Swaps in an antibody Fv designed against a Sphingomonas RelE/ParE family toxin

The target, a type II toxin-antitoxin system RelE/ParE family toxin from an unclassified Sphingomonas: MRKLRLSAVASADLRDIRQHSKTIFGAKVALDYMNGFRSVFGLLRERPLAGTVEEGLGQEVRKFSYRSHAVYYRFEDDVIDVIRILHHAQNARAQIGARQ

The starting Fv, heavy and light variable domains: VH: QVQLVQSGAEVKKPGASVKVSCKASGYTFTRYAISWVRQAPGQGIEWMGWISPSSNYANYAQKVQGRVTMTTDRSTSTAYMDLRSLRSDDTAVYYCARTEFLWDLSSGLYYDMDVWGQGTTVTVSS VL: DVVMTQSPLSLPVTLGQPASISCRSSQSLVNSYGGNQLNWFQQRPGQSPRRLIYKASNRDSGVPDRFSGSGSGTDFTLKISRVEAEDVGFYYCMQDVQLPYTFGGGTKVEIK

Computed backbone of the complex, before any changes:
């Protein structure tokens, strides 16, 4: 079974998304939104190449969109490394950079 | 073999600073975070924060926020924890630990400190 | 902060007998996915901590099956079915449900 892990900063992204959604829309909406990420991560474990390649973000970075956010990840050695989870309004280059 | 080797013991006076190093080997340094914890004599373990070498993003425990800076040097695969304005209650053994955030379909995200350094004793006394 | 309270603080045991350590949290450790984010660490004399149990009941790789974790919500237990001489040391629970991550005060297991 493939390993999926989040970078330390991606884990913070996910936590921040949960808290923001809870604050703005309430616990029920936030729970539903976060369950959608569960489905996305499940999909990426089964189909690690499902995201589109993002040439300007470094080697082998892929993007998979989910509602208002995008999951940026790398797939190497049968491991999915989630780099960031960013709102579509955020600048991915500034948040990820060319650090690879 | 995965290994974290920390710098040696330090004796400091109140008001000084200490910078503890943690050199990683045997794995790709940028693919894991480094957590820092400390253990005062005869006391439990206190989490201080973590840093991501790939982004230099750090998250600090509120209790030490403002006094601690965590950094990494990717060229030497070394993490650093710099604690300033030392007080006697900062006397502890400081540990670094290799960290990942694993996701599991059935129970979600969990925190994994799988390999620990040997510890660095910092003594703060007048 | 989530306060983690362990009992007992000291646990003298006879070799071959069971041991049980309690950890209680000031808030639920259940995450938004329904998982209990409670860990157990062992610290042998003179050594760094080593994780034994994660997600309340999952043994880490290489941990003997005499160690087991149970519980949910705010009440958790680590059991050693038959204590061996190598089990001497301190045991800590830790929550990773929210920042800052916090540890219990520890339980010293020793052979009487």
């Amino acid at each position: 079974m493939r390993k999926l892990r989040l970078s330390a900063v991606a884990s913070a992204d996910l936590r921040d998304i949960r808290q923001h959604s809870k604050t703005i829309f309430g616990a029920k909406v936030a729970l539903d939104y976060m369950n959608g990420f569960r489905s996305v991560f499940g999909l990426l474990r089964e189909r690690p190449l499902a995201g589109t390649v993002e040439e300007g973000l470094g080697q082998e970075v892929r993007k998979f969109s989910y509602r208002s956010h995008a999951v940026y990840y790398r797939f190497e050695d049968d491991v999915i490394d989630v780099i960031r989870i960013l709102h579509h309004a955020q600048n991915a280059r500034a948040q990820i950079g060319a650090r690879q | 073999q995965v290994q974290l080797v920390q710098s040696g013991a330090e004796v400091k006076k109140p008001g000084a600073s200490v910078k503890v190093s943690c050199k990683a080997s045997g794995y790709t340094f940028t693919r894991y975070a480094i957590s820092w914890v400390r253990q005062a004599p005869g006391q439990g373990i206190e989490w201080m924060g973590w840093i991501s070498p790939s982004s230099n993003y750090a998250n600090y425990a509120q209790k030490v926020q403002g006094r601690v800076t965590m950094t990494t040097d990717r060229s030497t695969s070394t993490a650093y924890m710099d604690l300033r304005s030392l007080r006697s209650d900062d006397t502890a053994v400081y540990y670094c630990a290799r960290t990942e955030f694993l996701w599991d379909l059935s129970s979600g995200l969990y925190y994994d400190m799988d390999v620990w350094g040997q510890g660095t004793t910092v003594t703060v006394s007048s | 902060d989530v306060v983690m309270t362990q009992s007992p603080l000291s646990l003298p045991v006879t070799l071959g007998q069971p041991a049980s350590i309690s950890c209680r949290s000031s808030q639920s450790l259940v995450n938004s996915y329904g998982g209990n984010q409670l860990n157990w660490f062992q610290q042998r004399p003179g050594q760094s901590p080593r994780r034994l149990i994660y997600k309340a009941s999952n043994r880490d790789s290489g941990v003997p099956d005499r160690f087991s974790g149970s519980g949910s919500g705010t009440d958790f237990t680590l059991k050693i079915s038959r204590v061996e001489a190598e089990d001497v040391g301190f045991y800590y629970c830790m929550q990773d449900v929210q920042l800052p991550y916090t540890f219990g005060g520890g339980t010293k297991v020793e052979i009487k």

The site combined a strand running from target Lys3 to Leu6, the helix beginning at Ala8, and a helical face bearing Met34, Arg38 and Phe41. It offered hydrophobic patches amid many basic side chains. In the starting design, heavy-chain CDR-H3 lay along the strand, CDR-H2 met Ala8 and Val9, and light-chain CDR-L1 reached Met34 and Arg38.

All structures and binding effects described here were computed, and none was measured. Residues are numbered sequentially along each chain, not by an antibody scheme. Each trial was made on, and compared with, the best design so far, called the template.

In trial 1, swapping light-chain serine 32 to valine was predicted to make the Fv bind far more strongly. This CDR-L1 serine had only grazed target Arg18 and Leu31, whereas valine packed against Arg18 and Met34. Its branched, nonpolar side chain probably suited the methionine and the hydrocarbon stem of the arginine better than a small hydroxyl did. The variant became the template.

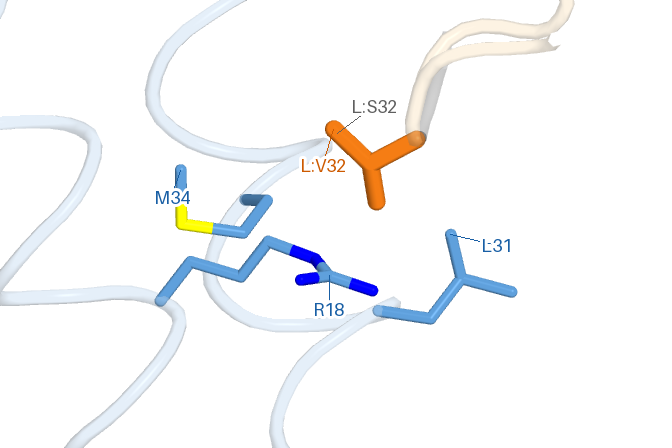
Light-chain serine 32 to valine, with the old side chain in gray, the new one in orange, and target Arg18, Leu31 and Met34 in blue. The close-ups each come from a single predicted structure, whose polar contacts are dashed; the description keeps to bonds found in a majority of the models.

Trial 2 combined heavy-chain tyrosine 32 to threonine with heavy-chain serine 52 to leucine, and the modelled interface was far less stable. No reliable pose emerged, so the new contacts were unknown. Tyr32 in CDR-H1 had hydrogen-bonded to target Arg5 and lain against it, while Ser52 in CDR-H2 had just brushed Ala8. Threonine may have been too short to reach the arginine, or leucine may have fitted poorly beside the helix. Neither swap was kept.

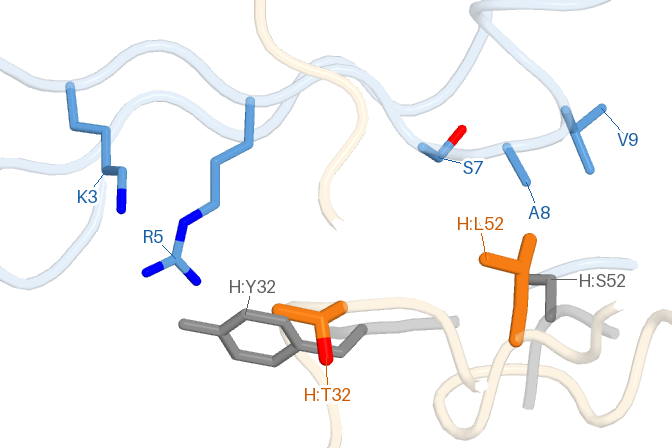
Heavy-chain tyrosine 32 to threonine and serine 52 to leucine, near target Lys3, Arg5, Ala8 and Val9.

With heavy-chain phenylalanine 101 to tyrosine and tryptophan 103 to phenylalanine in trial 3, the Fv was expected to bind far less readily. Both original CDR-H3 residues had made backbone-to-backbone hydrogen bonds with the target strand, Phe101 with Leu6 and Trp103 with Leu4. The Phe101 ring had rested on Leu6, Ala8 and Ser11, and the Trp103 ring on Leu4, Arg38 and Phe41. The variant could not be placed with confidence, and the old contacts did not explain so large a loss from such conservative swaps. The template stood.

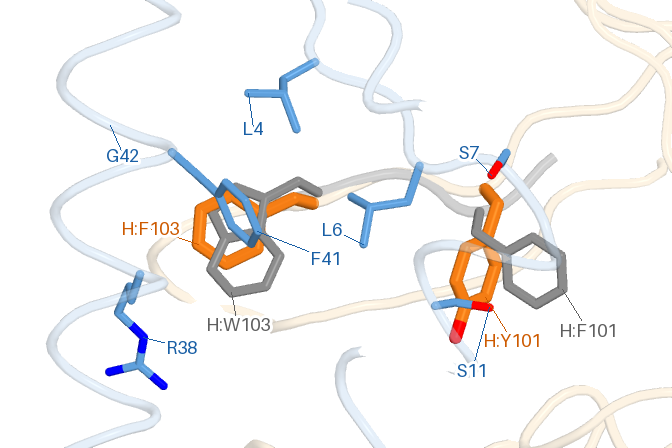
Heavy-chain phenylalanine 101 to tyrosine and tryptophan 103 to phenylalanine, among target Leu4, Leu6, Ser11, Arg38 and Phe41.

In trial 4, heavy-chain serine 54 to tyrosine and phenylalanine 101 to isoleucine severely impaired predicted binding. Ser54 in CDR-H2 had made no lasting contact with the target, and the variant gave no dependable pose. Isoleucine may have failed to cover target Leu6, Ala8 and Ser11 as the flat ring had, although the bulky tyrosine could also have been responsible. Both were dropped.

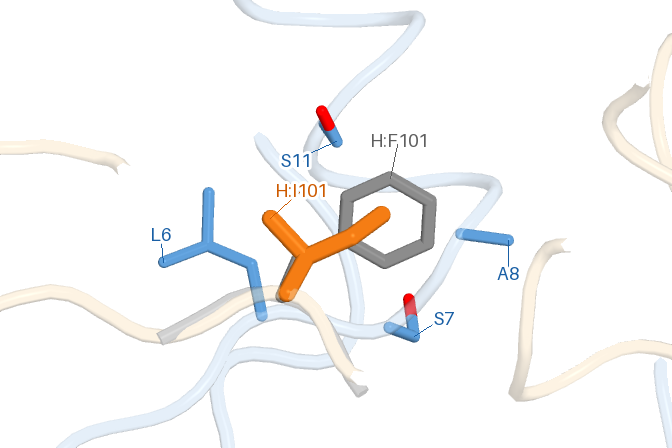
Heavy-chain phenylalanine 101 to isoleucine, beside target Leu6, Ser7, Ala8 and Ser11.

Trial 5 paired heavy-chain aspartate 112 to glutamate with light-chain valine 32 to serine, and computed binding was worse than the template's. Neither acid at position 112, in CDR-H3, touched the target steadily. The restored serine hydrogen-bonded to target Arg18 but gave up the packing on Arg18 and Met34. Neighboring light-chain Tyr33 also lost its packing on Met34 and its hydrogen bond to that residue's backbone. Together with trial 1, this suggested that nonpolar contact was worth more here than a polar bond. The template was unchanged.

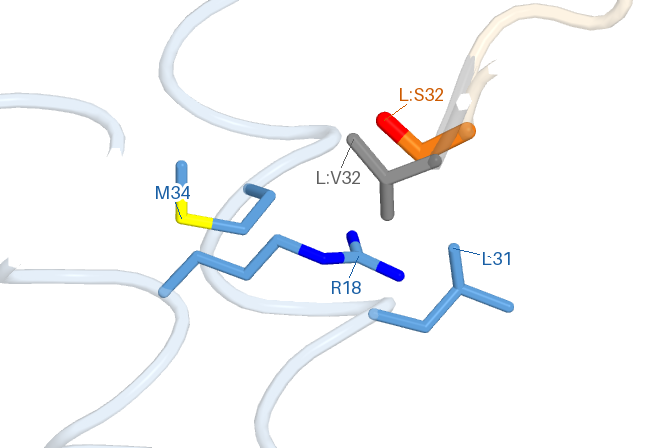
Light-chain valine 32 to serine, facing target Arg18, Leu31 and Met34.

The swaps of trial 6, heavy-chain serine 54 to glutamate and tryptophan 103 to phenylalanine, raised predicted affinity. Phe103 preserved the backbone bond to target Leu4 and the packing on Leu4, Arg38 and Phe41, and nearby heavy-chain Leu105 gained contact with Phe41 and Gly42. Glu54 only skimmed target Arg74 and Arg99, though its charge suited that basic patch. Heavy-chain Arg31 exchanged its salt bridges to target Asp77 and Asp81 for one to Glu76, and lost a backbone hydrogen bond to Arg5. The gain could not be assigned to either swap alone, and both entered the template.

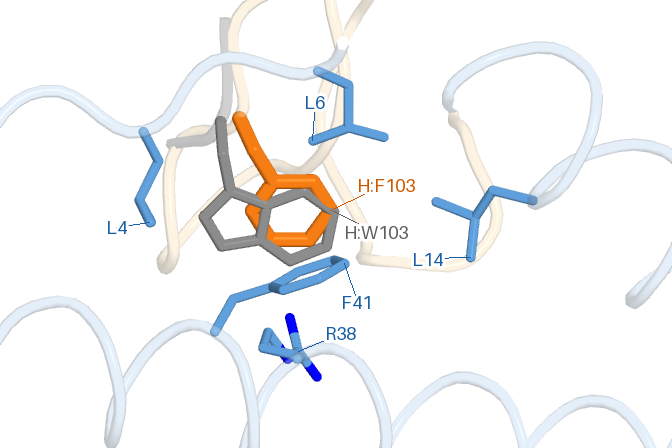
Heavy-chain tryptophan 103 to phenylalanine, with target Leu4, Leu6, Leu14, Arg38 and Phe41.

Trial 7 introduced heavy-chain arginine 31 to glutamate and alanine 33 to aspartate, both in CDR-H1, and was predicted to leave the Fv a far weaker binder. No trustworthy pose was found. Arg31 had sat close to the like-charged target Arg5 but had also paired with Glu76, so reversing its charge may have traded one repulsion for another while removing a salt bridge. Ala33 had lightly touched target Ala8, which offered no partner for a carboxylate. Neither swap was retained.

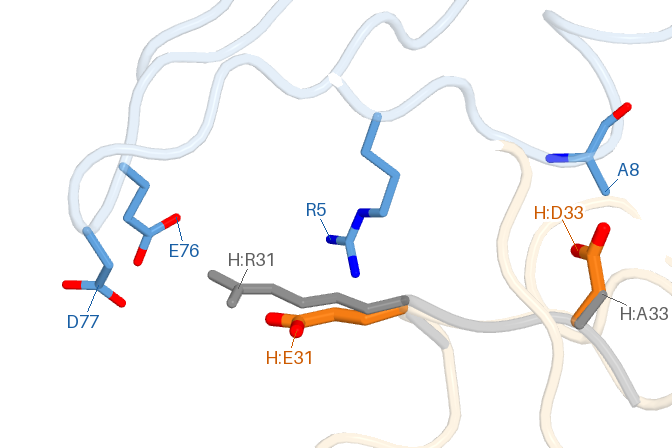
Heavy-chain arginine 31 to glutamate and alanine 33 to aspartate, overlaid on the template's pose near target Arg5, Ala8, Glu76 and Asp77.

After heavy-chain arginine 31 to histidine, heavy-chain alanine 33 to tryptophan and light-chain leucine 99 to tryptophan in trial 8, the computed interface was much less stable. The binding pose was again uncertain. Histidine, shorter and mostly neutral, was unlikely to maintain the bridge to target Glu76. The tryptophans may have crowded Ala8 and Arg15, the latter being where Leu99 of CDR-L3 had packed. These possibilities could not be separated, and the template stayed.

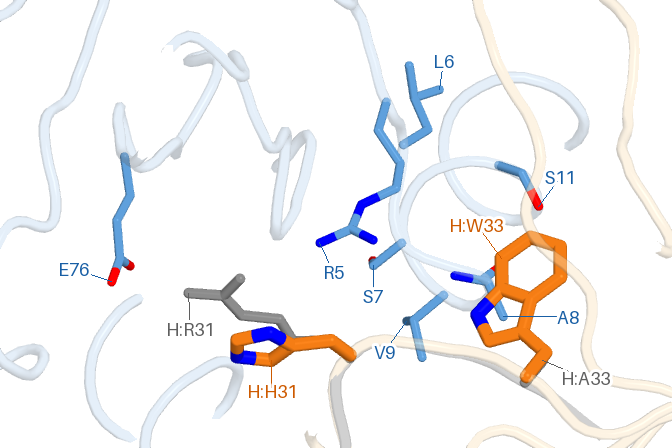
Heavy-chain arginine 31 to histidine and alanine 33 to tryptophan, overlaid on the template's pose near target Arg5, Ala8 and Glu76.

Carrying heavy-chain serine 52 to leucine and light-chain leucine 99 to phenylalanine, the Fv of trial 9 was modelled to bind far less readily. Ser52 had been at the edge of contact with target Ala8 and Val9, and Leu99 had lain against Arg15. The variant yielded no reliable complex. Leucine 52 had also featured in trial 2, which made it a suspect, though it was never tested alone. Both swaps were discarded.

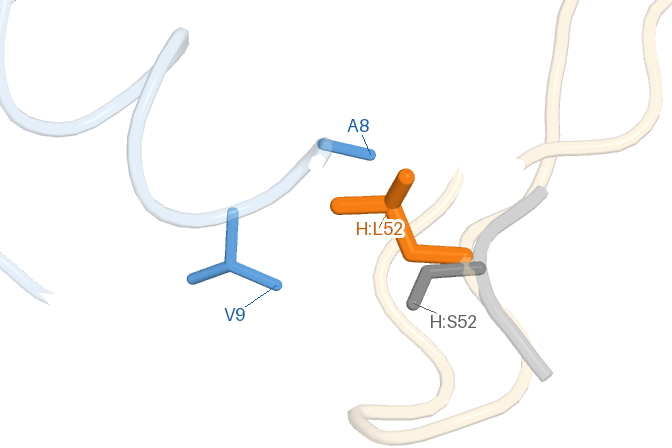
Heavy-chain serine 52 to leucine, overlaid on the template's pose beside target Ala8 and Val9.

Under heavy-chain asparagine 56 to glycine, tyrosine 57 to lysine and leucine 102 to isoleucine in trial 10, predicted binding was roughly preserved. Position 56 had no steady target contact before or after. Lys57 packed on target Val9 as the tyrosine had, but brought a positive charge near Arg84. Ile102 gave up the leucine's packing on Lys3 and Arg5 and only brushed Leu4, while heavy-chain Phe103 lost its own packing on Leu4. These contacts did not explain why the outcome held level. The template was kept.

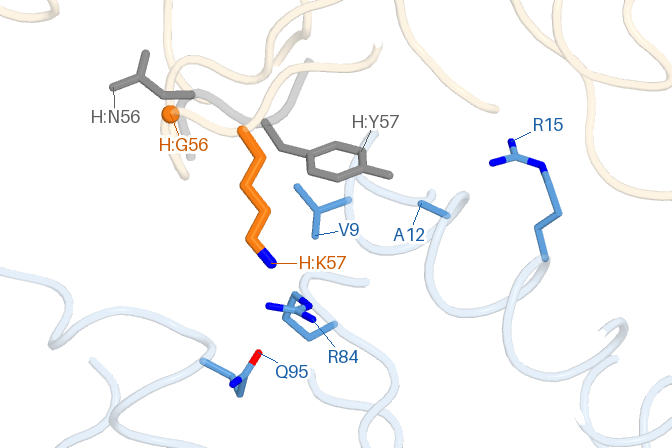
Heavy-chain tyrosine 57 to lysine and asparagine 56 to glycine, near target Val9, Ala12, Arg15 and Arg84.

Trial 11 tested heavy-chain phenylalanine 103 to isoleucine alone, and its computed binding was far worse than the template's. No confident placement was obtained. Both tryptophan and phenylalanine had spanned target Leu4, Arg38 and Phe41, so the position seemed to need an aromatic ring as well as hydrophobicity. A shorter, beta-branched side chain probably could not fill the space between strand and helix. Phe103 stayed.

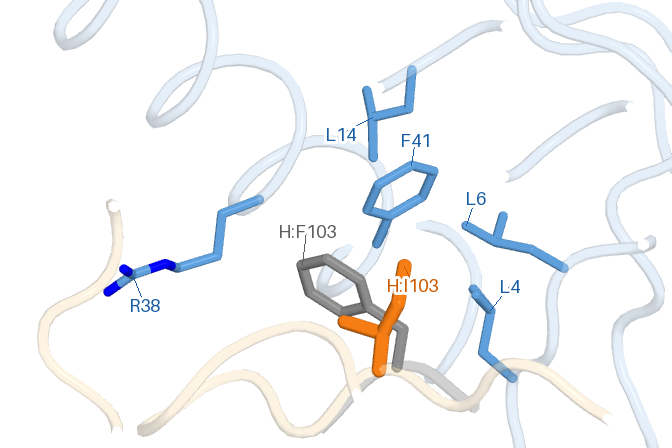
Heavy-chain phenylalanine 103 to isoleucine, among target Leu4, Leu6, Leu14, Arg38 and Phe41.

In trial 12, heavy-chain serine 52 to aspartate, heavy-chain phenylalanine 101 to tyrosine and light-chain leucine 99 to tyrosine left predicted affinity about the same. Asp52 packed on target Val9, Tyr101 reproduced the phenylalanine's contacts, and Tyr99 replaced packing on Arg15 with a hydrogen bond. Heavy-chain Trp50 gained contact with Val9 and heavy-chain Arg31 regained its bonds to Arg5 and Asp81, but light-chain Tyr33 lost a backbone hydrogen bond to Arg38. Tyr101 and Phe103 coexisted here, so the loss in trial 3 apparently depended on the surrounding sequence. None of the swaps was adopted.

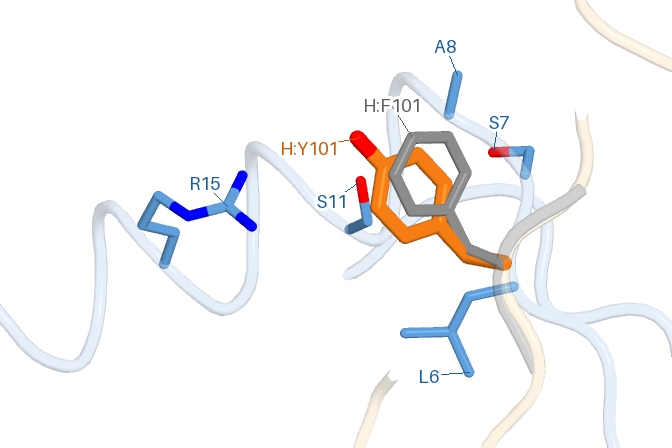
Heavy-chain phenylalanine 101 to tyrosine, with target Leu6, Ala8, Ser11 and Arg15.

Trial 13 brought together heavy-chain alanine 33 to glycine, heavy-chain glutamate 100 to proline and light-chain valine 32 to leucine, and the Fv was expected to bind much more weakly. It had no dependable pose. Glu100 had formed salt bridges with target Lys3 and Arg5. Proline removed that charge and may have distorted CDR-H3 just before its pairing with the strand. Glycine could also have loosened CDR-H1, and leucine could have fitted differently against Arg18 and Met34. The template stood.

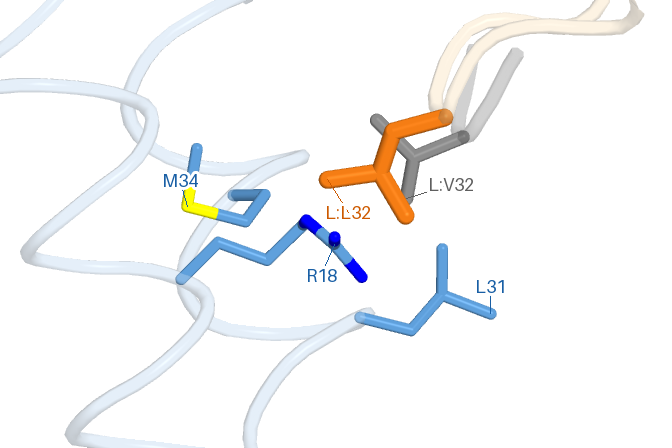
Light-chain valine 32 to leucine, next to target Arg18, Leu31 and Met34.

With heavy-chain serine 52 to aspartate, serine 55 to glutamine and aspartate 112 to valine in trial 14, the modelled interface was more stable. Asp52 packed on target Ala8 and Val9 and hydrogen-bonded to the Val9 backbone, plausibly because a carboxylate suits the exposed amides at the start of a helix. Ser55 had hardly reached Val9 and Arg99, whereas the longer Gln55 packed on Val9 and Arg84 and hydrogen-bonded to Ser7 and the Ile83 backbone. Val112 made no steady target contact, and light-chain Tyr33 lost its backbone bond to Arg38. The new CDR-H2 contacts were the likeliest source of the gain, though no swap was isolated. All three entered the template.

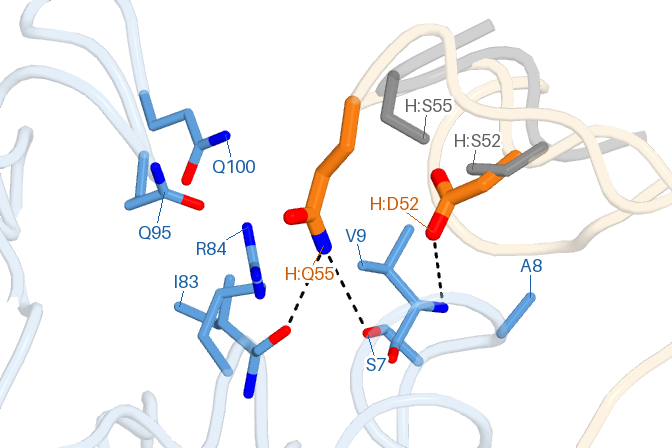
Heavy-chain serine 52 to aspartate and serine 55 to glutamine, near target Ser7, Ala8, Val9, Ile83 and Arg84.

After heavy-chain phenylalanine 103 to tyrosine and light-chain valine 32 to isoleucine in trial 15, the Fv was predicted to bind about as readily as before. Tyr103 kept the backbone bond to target Leu4 and the packing on Leu4, Leu6, Arg38 and Phe41. Ile32 covered Arg18, Leu31 and Met34, as valine did in this template. Heavy-chain Arg31 gained a backbone bond to Arg5, while heavy-chain Glu100 and light-chain Tyr33 lost packing on Arg5 and Met34, respectively. Each swap preserved its side-chain class, which probably accounted for the tolerance. Neither was carried forward.

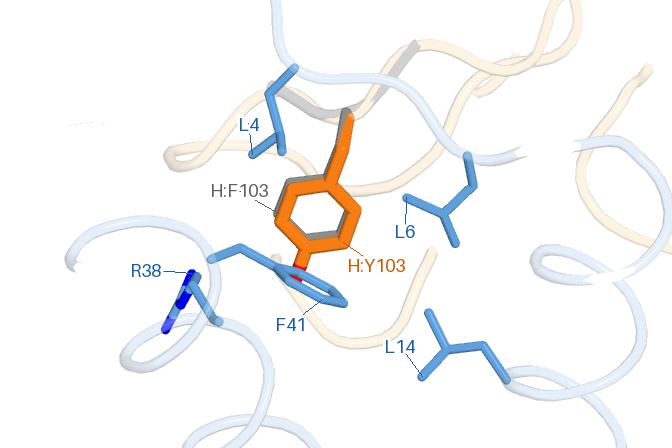
Heavy-chain phenylalanine 103 to tyrosine, with target Leu4, Leu6, Leu14, Arg38 and Phe41.

In trial 16, heavy-chain glutamate 100 to arginine impaired computed binding. The salt bridges to target Lys3 and Arg5 disappeared, along with the packing on Arg5, and the new positive charge sat close to that arginine. Heavy-chain Asp52 lost packing on Ala8 and heavy-chain Leu102 on Lys3, although heavy-chain Trp50 gained contact with Val9. As a lone swap, it indicated that this basic stretch of strand preferred an acidic partner. Glu100 stayed.

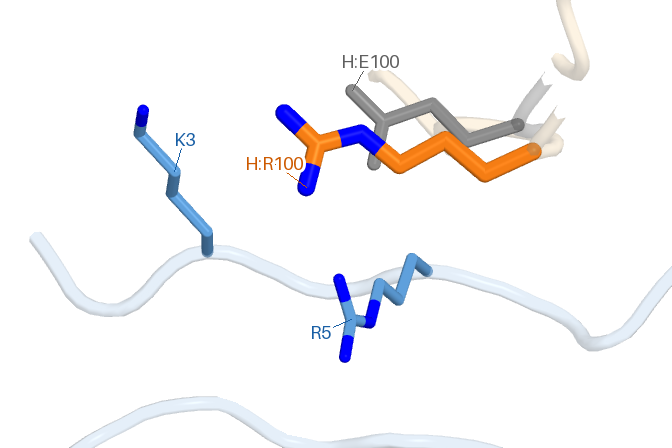
Heavy-chain glutamate 100 to arginine, facing target Lys3 and Arg5.

The best design overall came from trial 14: VH: QVQLVQSGAEVKKPGASVKVSCKASGYTFTRYAISWVRQAPGQGIEWMGWIDPEQNYANYAQKVQGRVTMTTDRSTSTAYMDLRSLRSDDTAVYYCARTEFLFDLSSGLYYVMDVWGQGTTVTVSS VL: DVVMTQSPLSLPVTLGQPASISCRSSQSLVNVYGGNQLNWFQQRPGQSPRRLIYKASNRDSGVPDRFSGSGSGTDFTLKISRVEAEDVGFYYCMQDVQLPYTFGGGTKVEIK

It differed from the start by light-chain Val32 and heavy-chain Asp52, Glu54, Gln55, Phe103 and Val112, and was predicted to bind far better. In its confidently modelled interface, Glu54 formed a salt bridge with target Arg74.

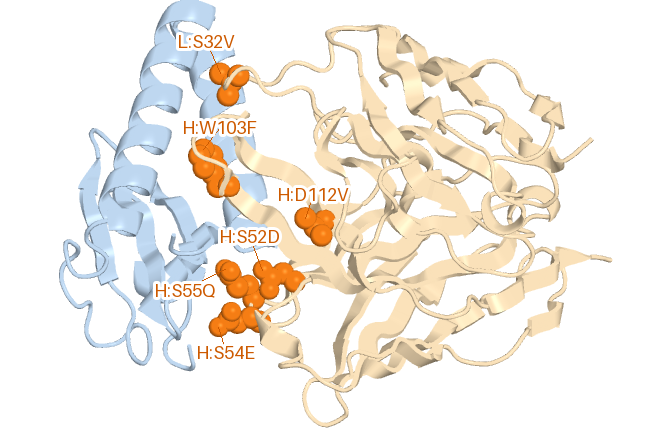
The whole final complex, with the target in pale blue, the Fv in pale orange, and side chains that differ from the start as orange spheres.

The predictions favored a CDR-H3 paired backbone to backbone with target Leu4 and Leu6, carrying aromatic rings at heavy-chain 101 and 103 and an acid at 100 for Lys3 and Arg5. They favored valine or isoleucine at light-chain 32, against Arg18, Leu31 and Met34. In CDR-H2 they favored, as a group, aspartate 52 at the start of the helix, glutamate 54 toward Arg74, and glutamine 55 reaching Ser7 and Ile83. The clearest things to avoid were isoleucine at heavy-chain 103, arginine at heavy-chain 100 and serine at light-chain 32. Leucine at heavy-chain 52, isoleucine at 101, proline at 100 and replacements at heavy-chain 31 to 33 appeared only in much poorer designs, but always alongside other swaps, so the predictions counted against them less firmly.